Mutating a minibinder against a bacterial NIPSNAP family protein

An arginine on a helix of the target, a bacterial NIPSNAP family containing protein, was the landmark of this site. Around it lay a second arginine, a glutamate and a tyrosine, with an exposed strand edge alongside. All structures and effects described here were computed, and none was confirmed by experiment.

Target sequence: MRLVEILSYRLKPSAAPAFHQLVSEQSAPLLRAWGTDVVAHGISTHEADAYFLIRAYNDRADLQQSQDRFYASAAWRSGPREEIVAKIESALSTQLWLSDAGVEDLRAHNRDAPAG

Starting minibinder, 93 residues: MSVEELDSEISEVLMTGSFKVETLERIIEEAADEGLLSEGLLRFVNYGSQFVPKKKIVPLMKKAIEKYSKMPSEDAKNAVEYLKKEVESYESS

The predicted pose of the binder on its target:
């Protein structure tokens, strides 16, 4: 069982291609280097300025501790942070439980979501 | 806005995970203005570090440090220590 967070962003107009590049090339690799399971991310299939980031954790305590450490880190704050946050208008975080098999199915079908 | 209304709004954002960045900026500013001090606020300020530009959040943290430094409680001292570390992190990045 994995606790899965689906973070849905509304981005500023025309920001999605650059945002996707920043996440793909900087944020997601950095999250993975910090031990976070970045399951999938990409421009939402329904709208060009909507973006998703899906991460998996062991439980709520792991999620909170992992995110607190990562977002306070110098690697994030001196790396992609300012360019990333400049492109966000709003976000929604939804958390749910999935089996390990469910997470792997989600990963397999959304691994390389296309840029908008 | 009253302290009670502000604290309720912070709790709502933390519980739902749904927000506009402009709303986060306003809430942080109002919490600093009112001197609202709670564990929820400190968690909310840390949450804002995912979404709020440092040019907006750092001045608000400094304003909060100034207000809390005048308060005698142990919670205020801990908040000041936390916020100073946060400001140092942002200013060195």
């Amino acid at each position: 069982m994995r606790l899965v967070e689906i973070l849905s962003y509304r981005l500023k107009p025309s920001a999605a291609p650059a945002f996707h590049q920043l996440v793909s090339e900087q944020s997601a690799p950095l999250l993975r280097a910090w031990g976070t399971d970045v399951v999938a991310h990409g421009i939402s299939t329904h709208e060009a300025d909507a973006y998703f980031l899906i991460r998996a954790y062991n439980d709520r305590a792991d999620l909170q501790q992992s995110q607190d450490r990562f977002y306070a880190s110098a690697a994030w704050r001196s790396g992609p942070r300012e360019e990333i946050v400049a492109k966000i208008e709003s976000a929604l975080s939804t958390q749910l439980w999935l089996s390990d098999a469910g997470v792997e199915d989600l990963r397999a079908h959304n691994r390389d979501a296309p840029a908008g | 806005m009253s302290v009670e209304e502000l604290d309720s709004e912070i709790s709502e954002v933390l519980m739902t995970g749904s927000f506009k960045v402009e709303t986060l900026e306003r809430i942080i500013e109002e919490a600093a203005d009112e001197g609202l001090l709670s564990e929820g606020l400190l968690r909310f300020v840390n949450y804002g570090s995912q979404f709020v530009p440092k040019k907006k959040i750092v001045p608000l943290m400094k304003k909060a440090i100034e207000k809390y430094s005048k308060m005698p409680s142990e919670d205020a001292k801990n908040a000041v220590e936390y916020l100073k570390k946060e400001v140092e992190s942002y200013e060195s990045s």

In the starting model, that arginine, R81, hydrogen bonded to binder S49, V52 and Y90, while binder G17, F19 and V21 paired backbone to backbone with target S93, A91 and E89. Each trial mutated the parent sequence, meaning the best design up to that point.

Trial 1 was V52D/K54N. Binder V52, in the loop after helix 3, hydrogen bonded through its backbone to target R81. Binder K54, on helix 4, did the same with target E82 and also lay against it. By the model's reckoning, the variant was a much weaker binder than the parent sequence. It could not be placed reliably on the target, so no contacts were available to explain the loss.

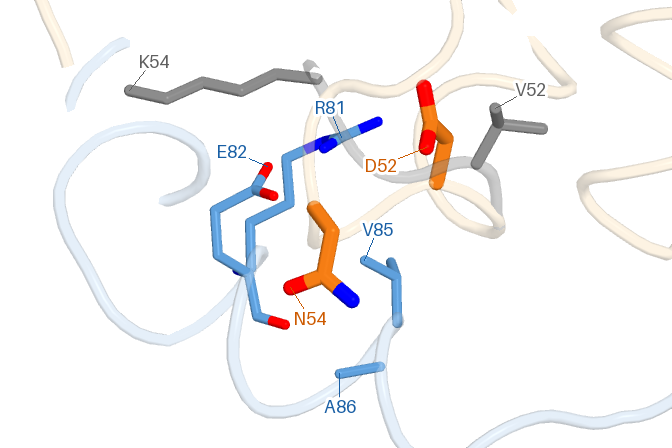
V52D/K54N laid onto the parent's pose, with old side chains in gray, new ones in orange and target R81, E82, V85 and A86 in blue. These views use one predicted model apiece and draw its polar contacts as dashes; the description keeps to bonds found in a majority of the models.

Trial 2 was Q50E/V52K. Binder Q50, on helix 3, hydrogen bonded to target Q67 and rested on Y71, while binder V52 made its backbone bond to target R81. The predicted effect on binding was strongly unfavorable. Again no trustworthy pose emerged. New charges in this short stretch may have been poorly tolerated, but neither mutation was tested alone.

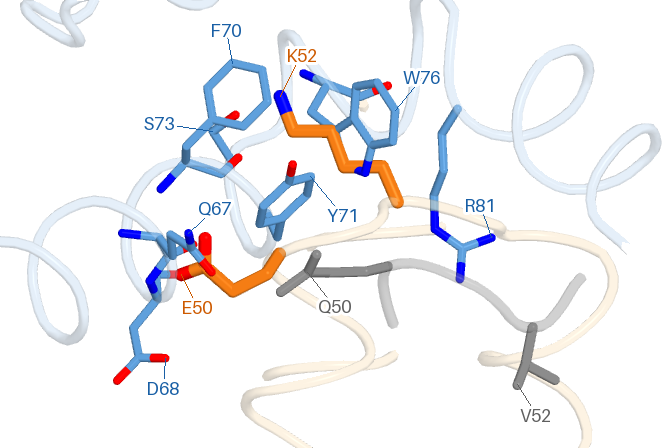
Q50E/V52K laid onto the parent's pose, near target Q67, D68, Y71 and R81.

Trial 3 was G17R, at a binder loop glycine whose backbone paired with that of target S93. Following the mutation, modelled binding was enhanced, and the variant became the parent sequence. R17 kept the pairing and added packing against the same serine. A long side chain probably supplied surface that glycine lacked, and may also have made the loop less flexible.

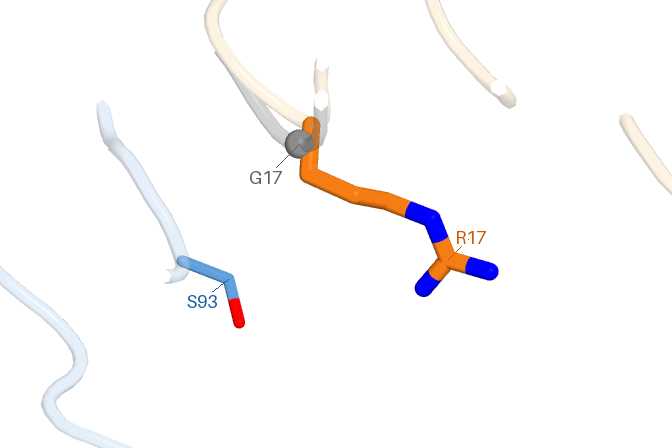
G17R beside target S93.

Trial 4 was S8K/Y90F. Binder S8, on helix 1, had no lasting contact with the target. Binder Y90, on helix 5, lay against target R77 and R81 and hydrogen bonded to the latter. With both mutations made, binding was expected to be better, and both were carried forward. K8 stayed off the interface, while F90 lost the hydrogen bond but remained against both arginines. The ring therefore seemed to matter more than the hydroxyl, although the gain could not be assigned to either mutation.

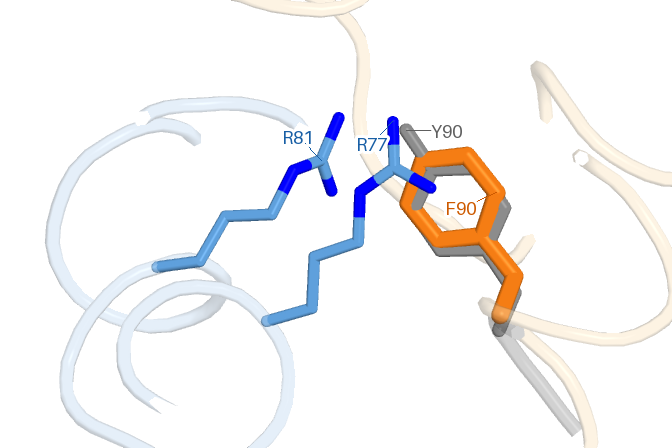
Y90F with target R77 and R81.

Trial 5 was N46I/K54G. Binder N46, on helix 3, hydrogen bonded to target D68, and the backbone of binder K54 to target E82. Against the parent sequence, predicted binding was judged far worse. I46 only grazed the aspartate, whereas G54 retained the backbone bond. Removing a polar partner from a carboxylate could have been costly, as could loosening helix 4 with glycine.

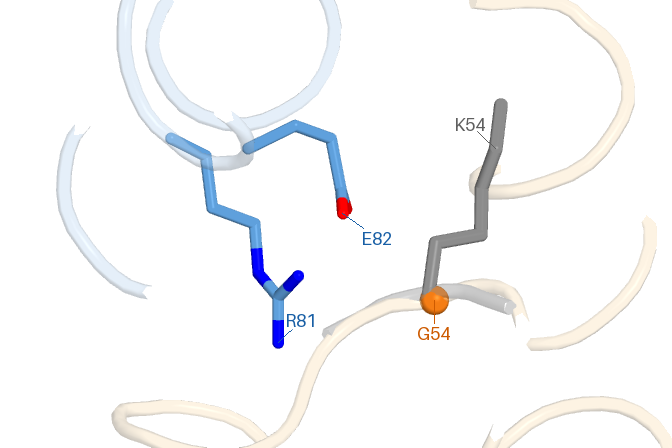
K54G near target R81 and E82.

Trial 6 was F19Y/F51L. Both binder phenylalanines, F19 in the loop and F51 on helix 3, rested on target A91, and F19 also paired with its backbone. The variant's modelled hold on the target was much weaker. Y19 kept its contacts, but L51 merely brushed target R81 and V85. Binder S18 picked up target L92 and S93, while binder R17 lost that serine and binder N46 lost target D68. The smaller leucine or the added hydroxyl may have unsettled packing along the strand.

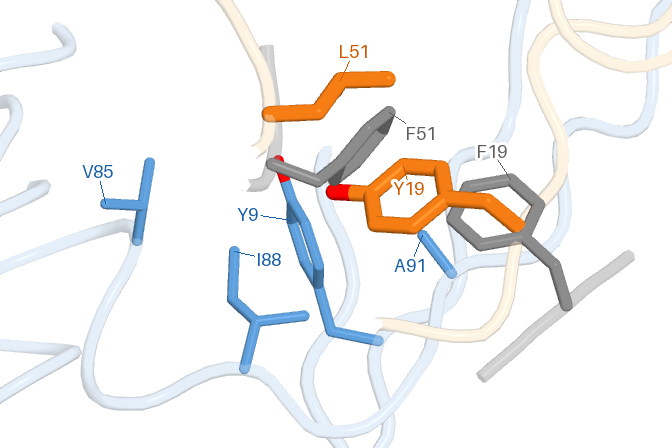
F19Y/F51L among target Y9, V85, I88 and A91.

Trial 7 was S49Q/K54D. Binder S49, on helix 3, and K54 made backbone hydrogen bonds to target R81 and E82, respectively. The model rated the variant a far weaker binder than the parent sequence. Q49 added contacts with target Y71, W76 and R81. D54 formed a salt bridge with target R81 but sat close to the negative E82, and some packing elsewhere disappeared. Charge repulsion or the bulk of glutamine may have outweighed the new bonds.

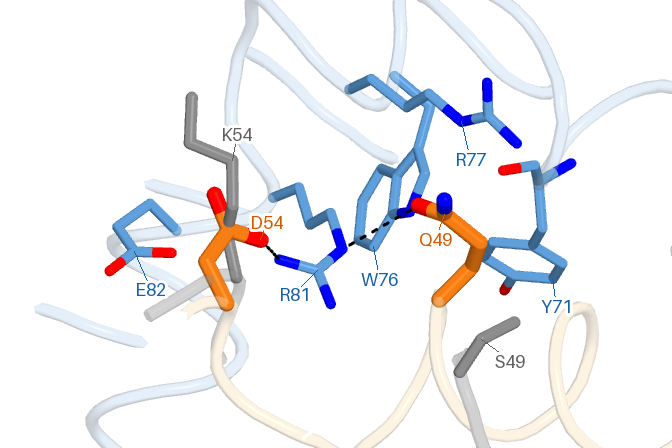
S49Q/K54D with target Y71, W76, R77, R81 and E82.

Trial 8 was V21Y/S49Q. Binder V21, on helix 2, sat against target I88 and paired with the E89 backbone, while binder S49 made its backbone bond to target R81. The computed verdict on binding was very unfavorable. Y21 kept the pairing but lost the isoleucine contact, and Q49 reached target Y71, W76 and R77. Tyrosine was perhaps too large for the valine's place, though S49Q had now appeared in two large losses.

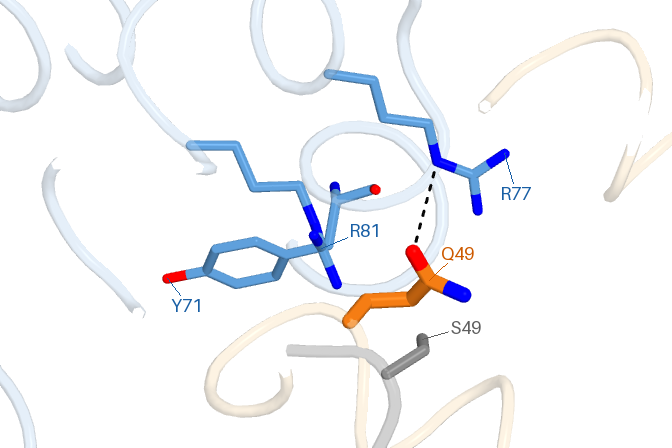
S49Q with target Y71, R77 and R81.

Trial 9 was K20N/S89E. Binder K20, in the loop, leaned on target S90, and binder S89, on helix 5, hydrogen bonded to target R77. After these mutations, predicted binding was sharply reduced. N20 still touched the serine and E89 formed a salt bridge with the arginine, so the contacts did not explain the drop.

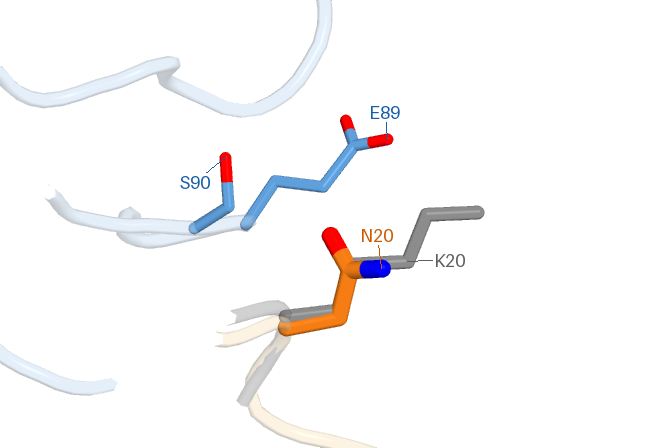
K20N beside target E89 and S90.

Trial 10 was S2R, near the binder's N terminus, where serine made no persistent contact with the target. Binding was expected to be comparable, and the parent sequence was retained. The arginine found no partner either, consistent with a position outside the interface.

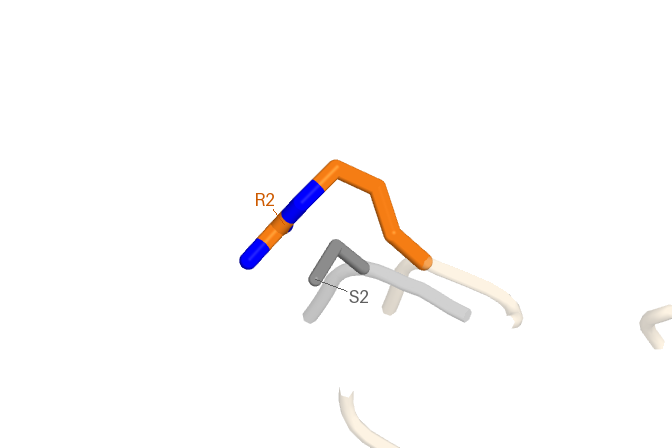
S2R, with no target residue near enough to be drawn.

Trial 11 was K54E/S93A. Binder K54 made its backbone bond to target E82, and the binder's own terminal S93 lay against target R77 and S78. Compared with the parent sequence, computed binding was judged worse. A93 kept that packing and added target A74. E54 preserved the backbone bond but brought a negative charge near target E82, making repulsion a plausible cause.

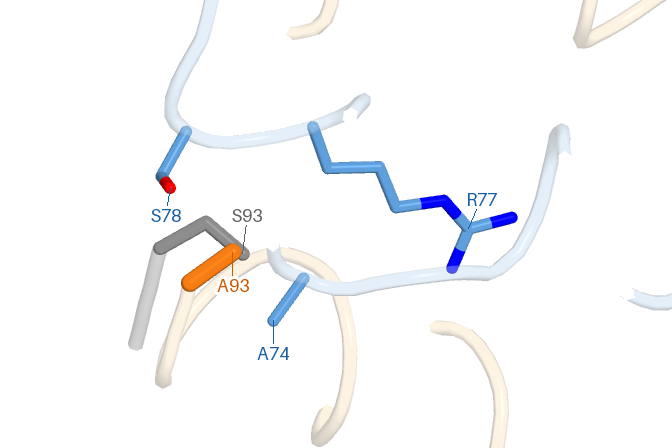
Binder S93A with target A74, R77 and S78.

Trial 12 was S49T, at the binder serine whose backbone bonded to target R81. The binder's predicted hold was essentially unchanged, and the mutation was not kept. T49 made the same bond, suggesting room for an extra methyl group but no benefit from it.

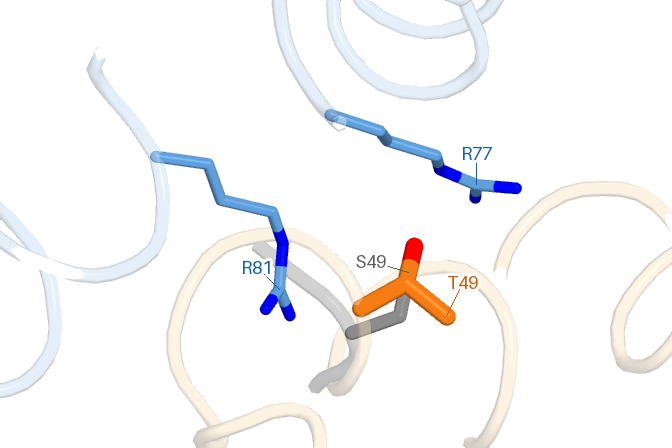
S49T near target R77 and R81.

Trial 13 was S89E/F90T. Binder S89 hydrogen bonded to target R77, and binder F90 lay against target R77 and R81. According to the model, the variant bound much more weakly than the parent sequence. E89 hardly reached target R77, and T90 made no sustained contact. Losing the flat ring that supported the arginines was a reasonable explanation, but S89E may have contributed.

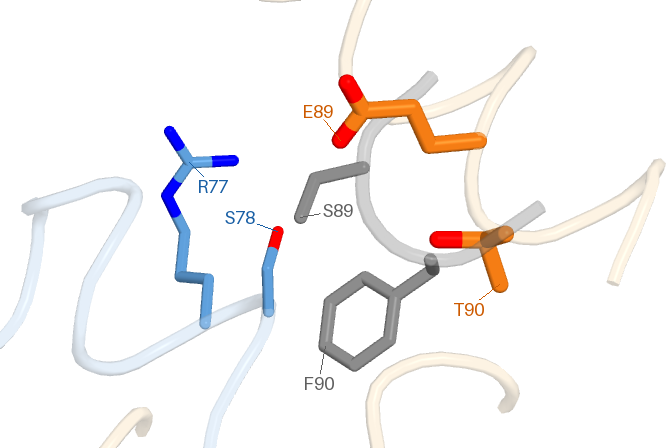
S89E/F90T near target R77 and S78, with the old binder laid onto the new pose.

Trial 14 was R17M/F19Y. Binder R17 and F19 met target S93 and A91, respectively, through both backbone pairing and packing. The call on predicted binding was strongly unfavorable. M17 and Y19 preserved all of these contacts, leaving the loss unexplained, though F19Y had also been part of the large loss in trial 6.

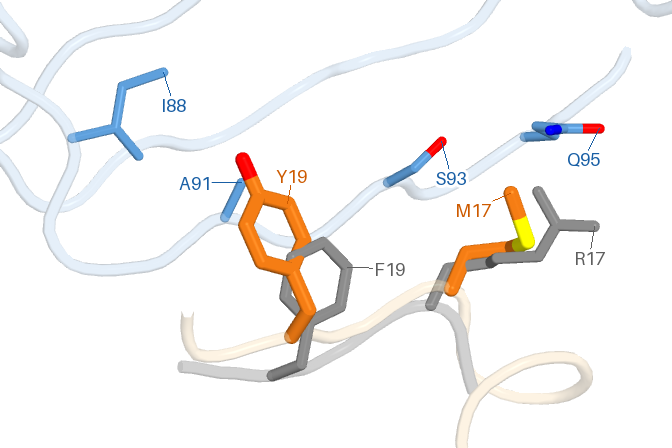
R17M/F19Y along target I88, A91, S93 and Q95.

Trial 15 was R17M/V21L. Binder R17 engaged target S93, and binder V21 engaged target I88 and E89. Following the mutations, modelled binding was greatly reduced. M17 only skimmed target A91 and L92, L21 had no stable contact, and binder K20 left target S90, although binder S49 gained bonds to target Y71 and W76. The segment appeared to have peeled off the strand, perhaps because leucine fitted less well than the compact valine.

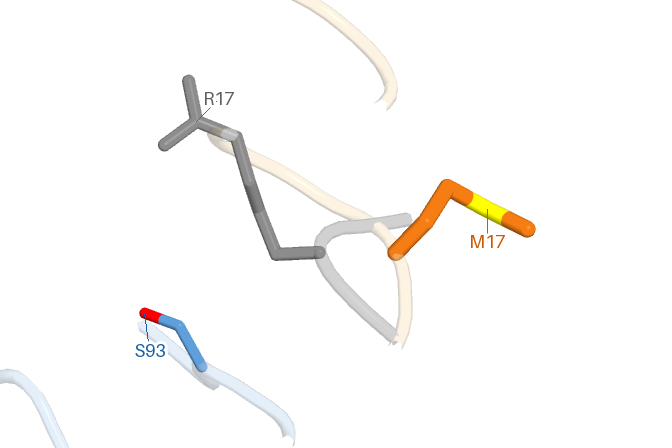
R17M near target S93.

Trial 16 was S18N/K54I. Binder S18, in the loop, lightly touched target A91 and L92, and binder K54 made its backbone bond to target E82. With these mutations, binding was predicted to be poorer. N18 settled against target L92, and I54 kept the backbone bond while adding packing, but binder N46 lost its hydrogen bond to target D68. That loss, or removal of a positive charge near target E82, may have offset the added contact.

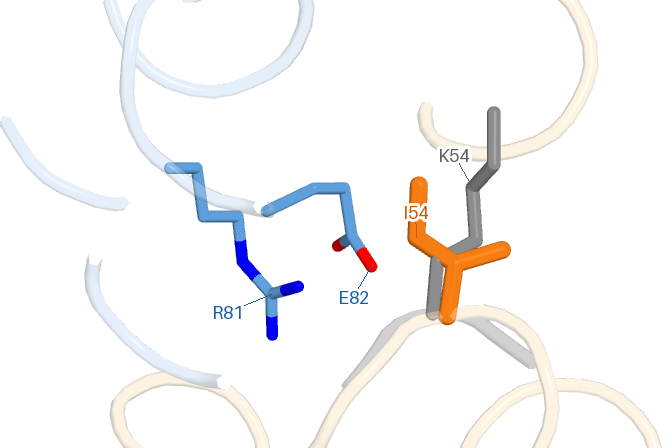
K54I with target R81 and E82.

Trial 17 was T23N/A64L. Neither binder T23, on helix 2, nor A64, on helix 4, contacted the target consistently. Set against the parent sequence, predicted binding was judged better, and both mutations were carried forward. The new residues also stayed off the interface, but the pose shifted. Binder M15 replaced F19 in pairing with target A91, and binder R17 moved from target S93 to E89. The mutations may have acted indirectly through the binder's own packing, and their separate roles were unresolved.

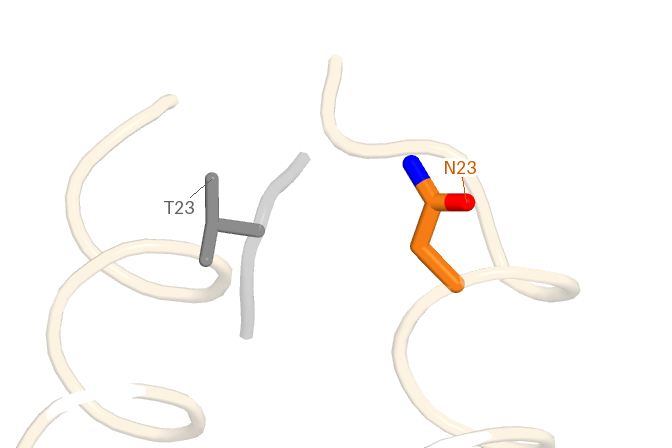
T23N, with the old binder laid onto the new pose and no target residue near enough to be drawn.

Trial 18 was R17L/K54T. Binder R17 now paired with target E89 and hydrogen bonded to the backbone of V85, A86 and I88, despite lying against the target's positive K12. Binder K54 bonded to and rested on target E82. The variant's computed hold on the target was weaker. The pose slid back, with L17 at target S93 and binder F19 at target A91, and a salt bridge from binder R43 to target D68 was lost. T54 hydrogen bonded to target R81 and E82. Leucine cannot donate side chain hydrogen bonds as arginine does, which may explain why the shifted pose did not persist.

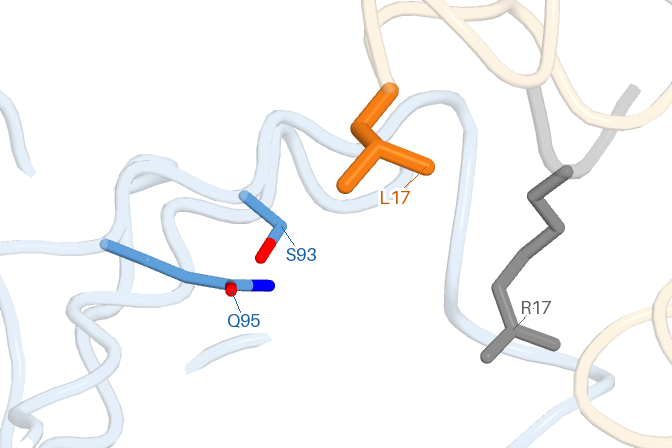
R17L near target S93 and Q95, with the old binder laid onto the new pose.

The best design came from trial 17 and carried S8K/G17R/T23N/A64L/Y90F. Its interface was modelled with confidence, and its predicted binding was far better than that of the starting design.

Final sequence: MSVEELDKEISEVLMTRSFKVENLERIIEEAADEGLLSEGLLRFVNYGSQFVPKKKIVPLMKKLIEKYSKMPSEDAKNAVEYLKKEVESFESS

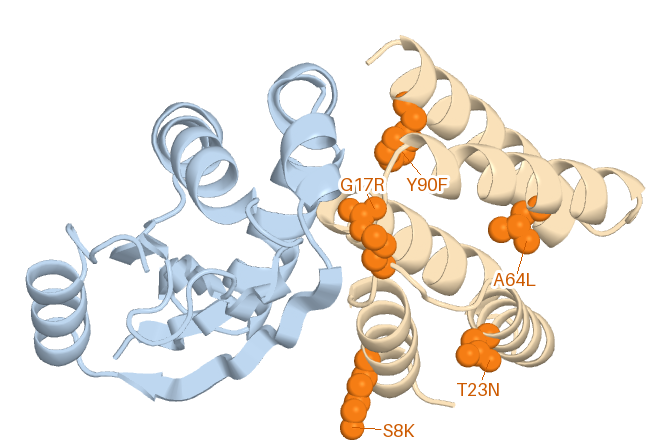
The final complex, with the target in pale blue, the binder in pale orange and side chains that differ from the start as orange spheres.

Along the target strand, the predictions favored backbone pairing, supplied in the final pose by binder M15 at target A91 and binder R17 at target E89. Arginine was the preferred residue at binder position 17, and G17R was the only gain traced to a single mutation. Nearby, the ring of binder F51 covered target L7 and A91. On the target helices, the favored design placed an aromatic residue at binder position 90 against target R77 and R81, with acidic E86 and small, polar S89 of the binder also meeting R77. Binder R43 and N46 gave target D68 polar partners, binder Q50 met target Y71, and serine or threonine suited binder position 49. The binder's V52, P53 and K54 followed target R81, V85 and E82, with lysine preferred beside the glutamate.

The predictions disfavored acidic residues at binder positions 54 and 89, charges at 50 and 52, larger side chains at 21, glutamine at 49, tyrosine at 19, isoleucine at 46, and loss of arginine at 17 or of the rings at 51 and 90. Each of these cautions came from paired mutations, so none was established alone. Added contacts were also an unreliable guide, since several variants gained hydrogen bonds or salt bridges and were still predicted to bind more weakly.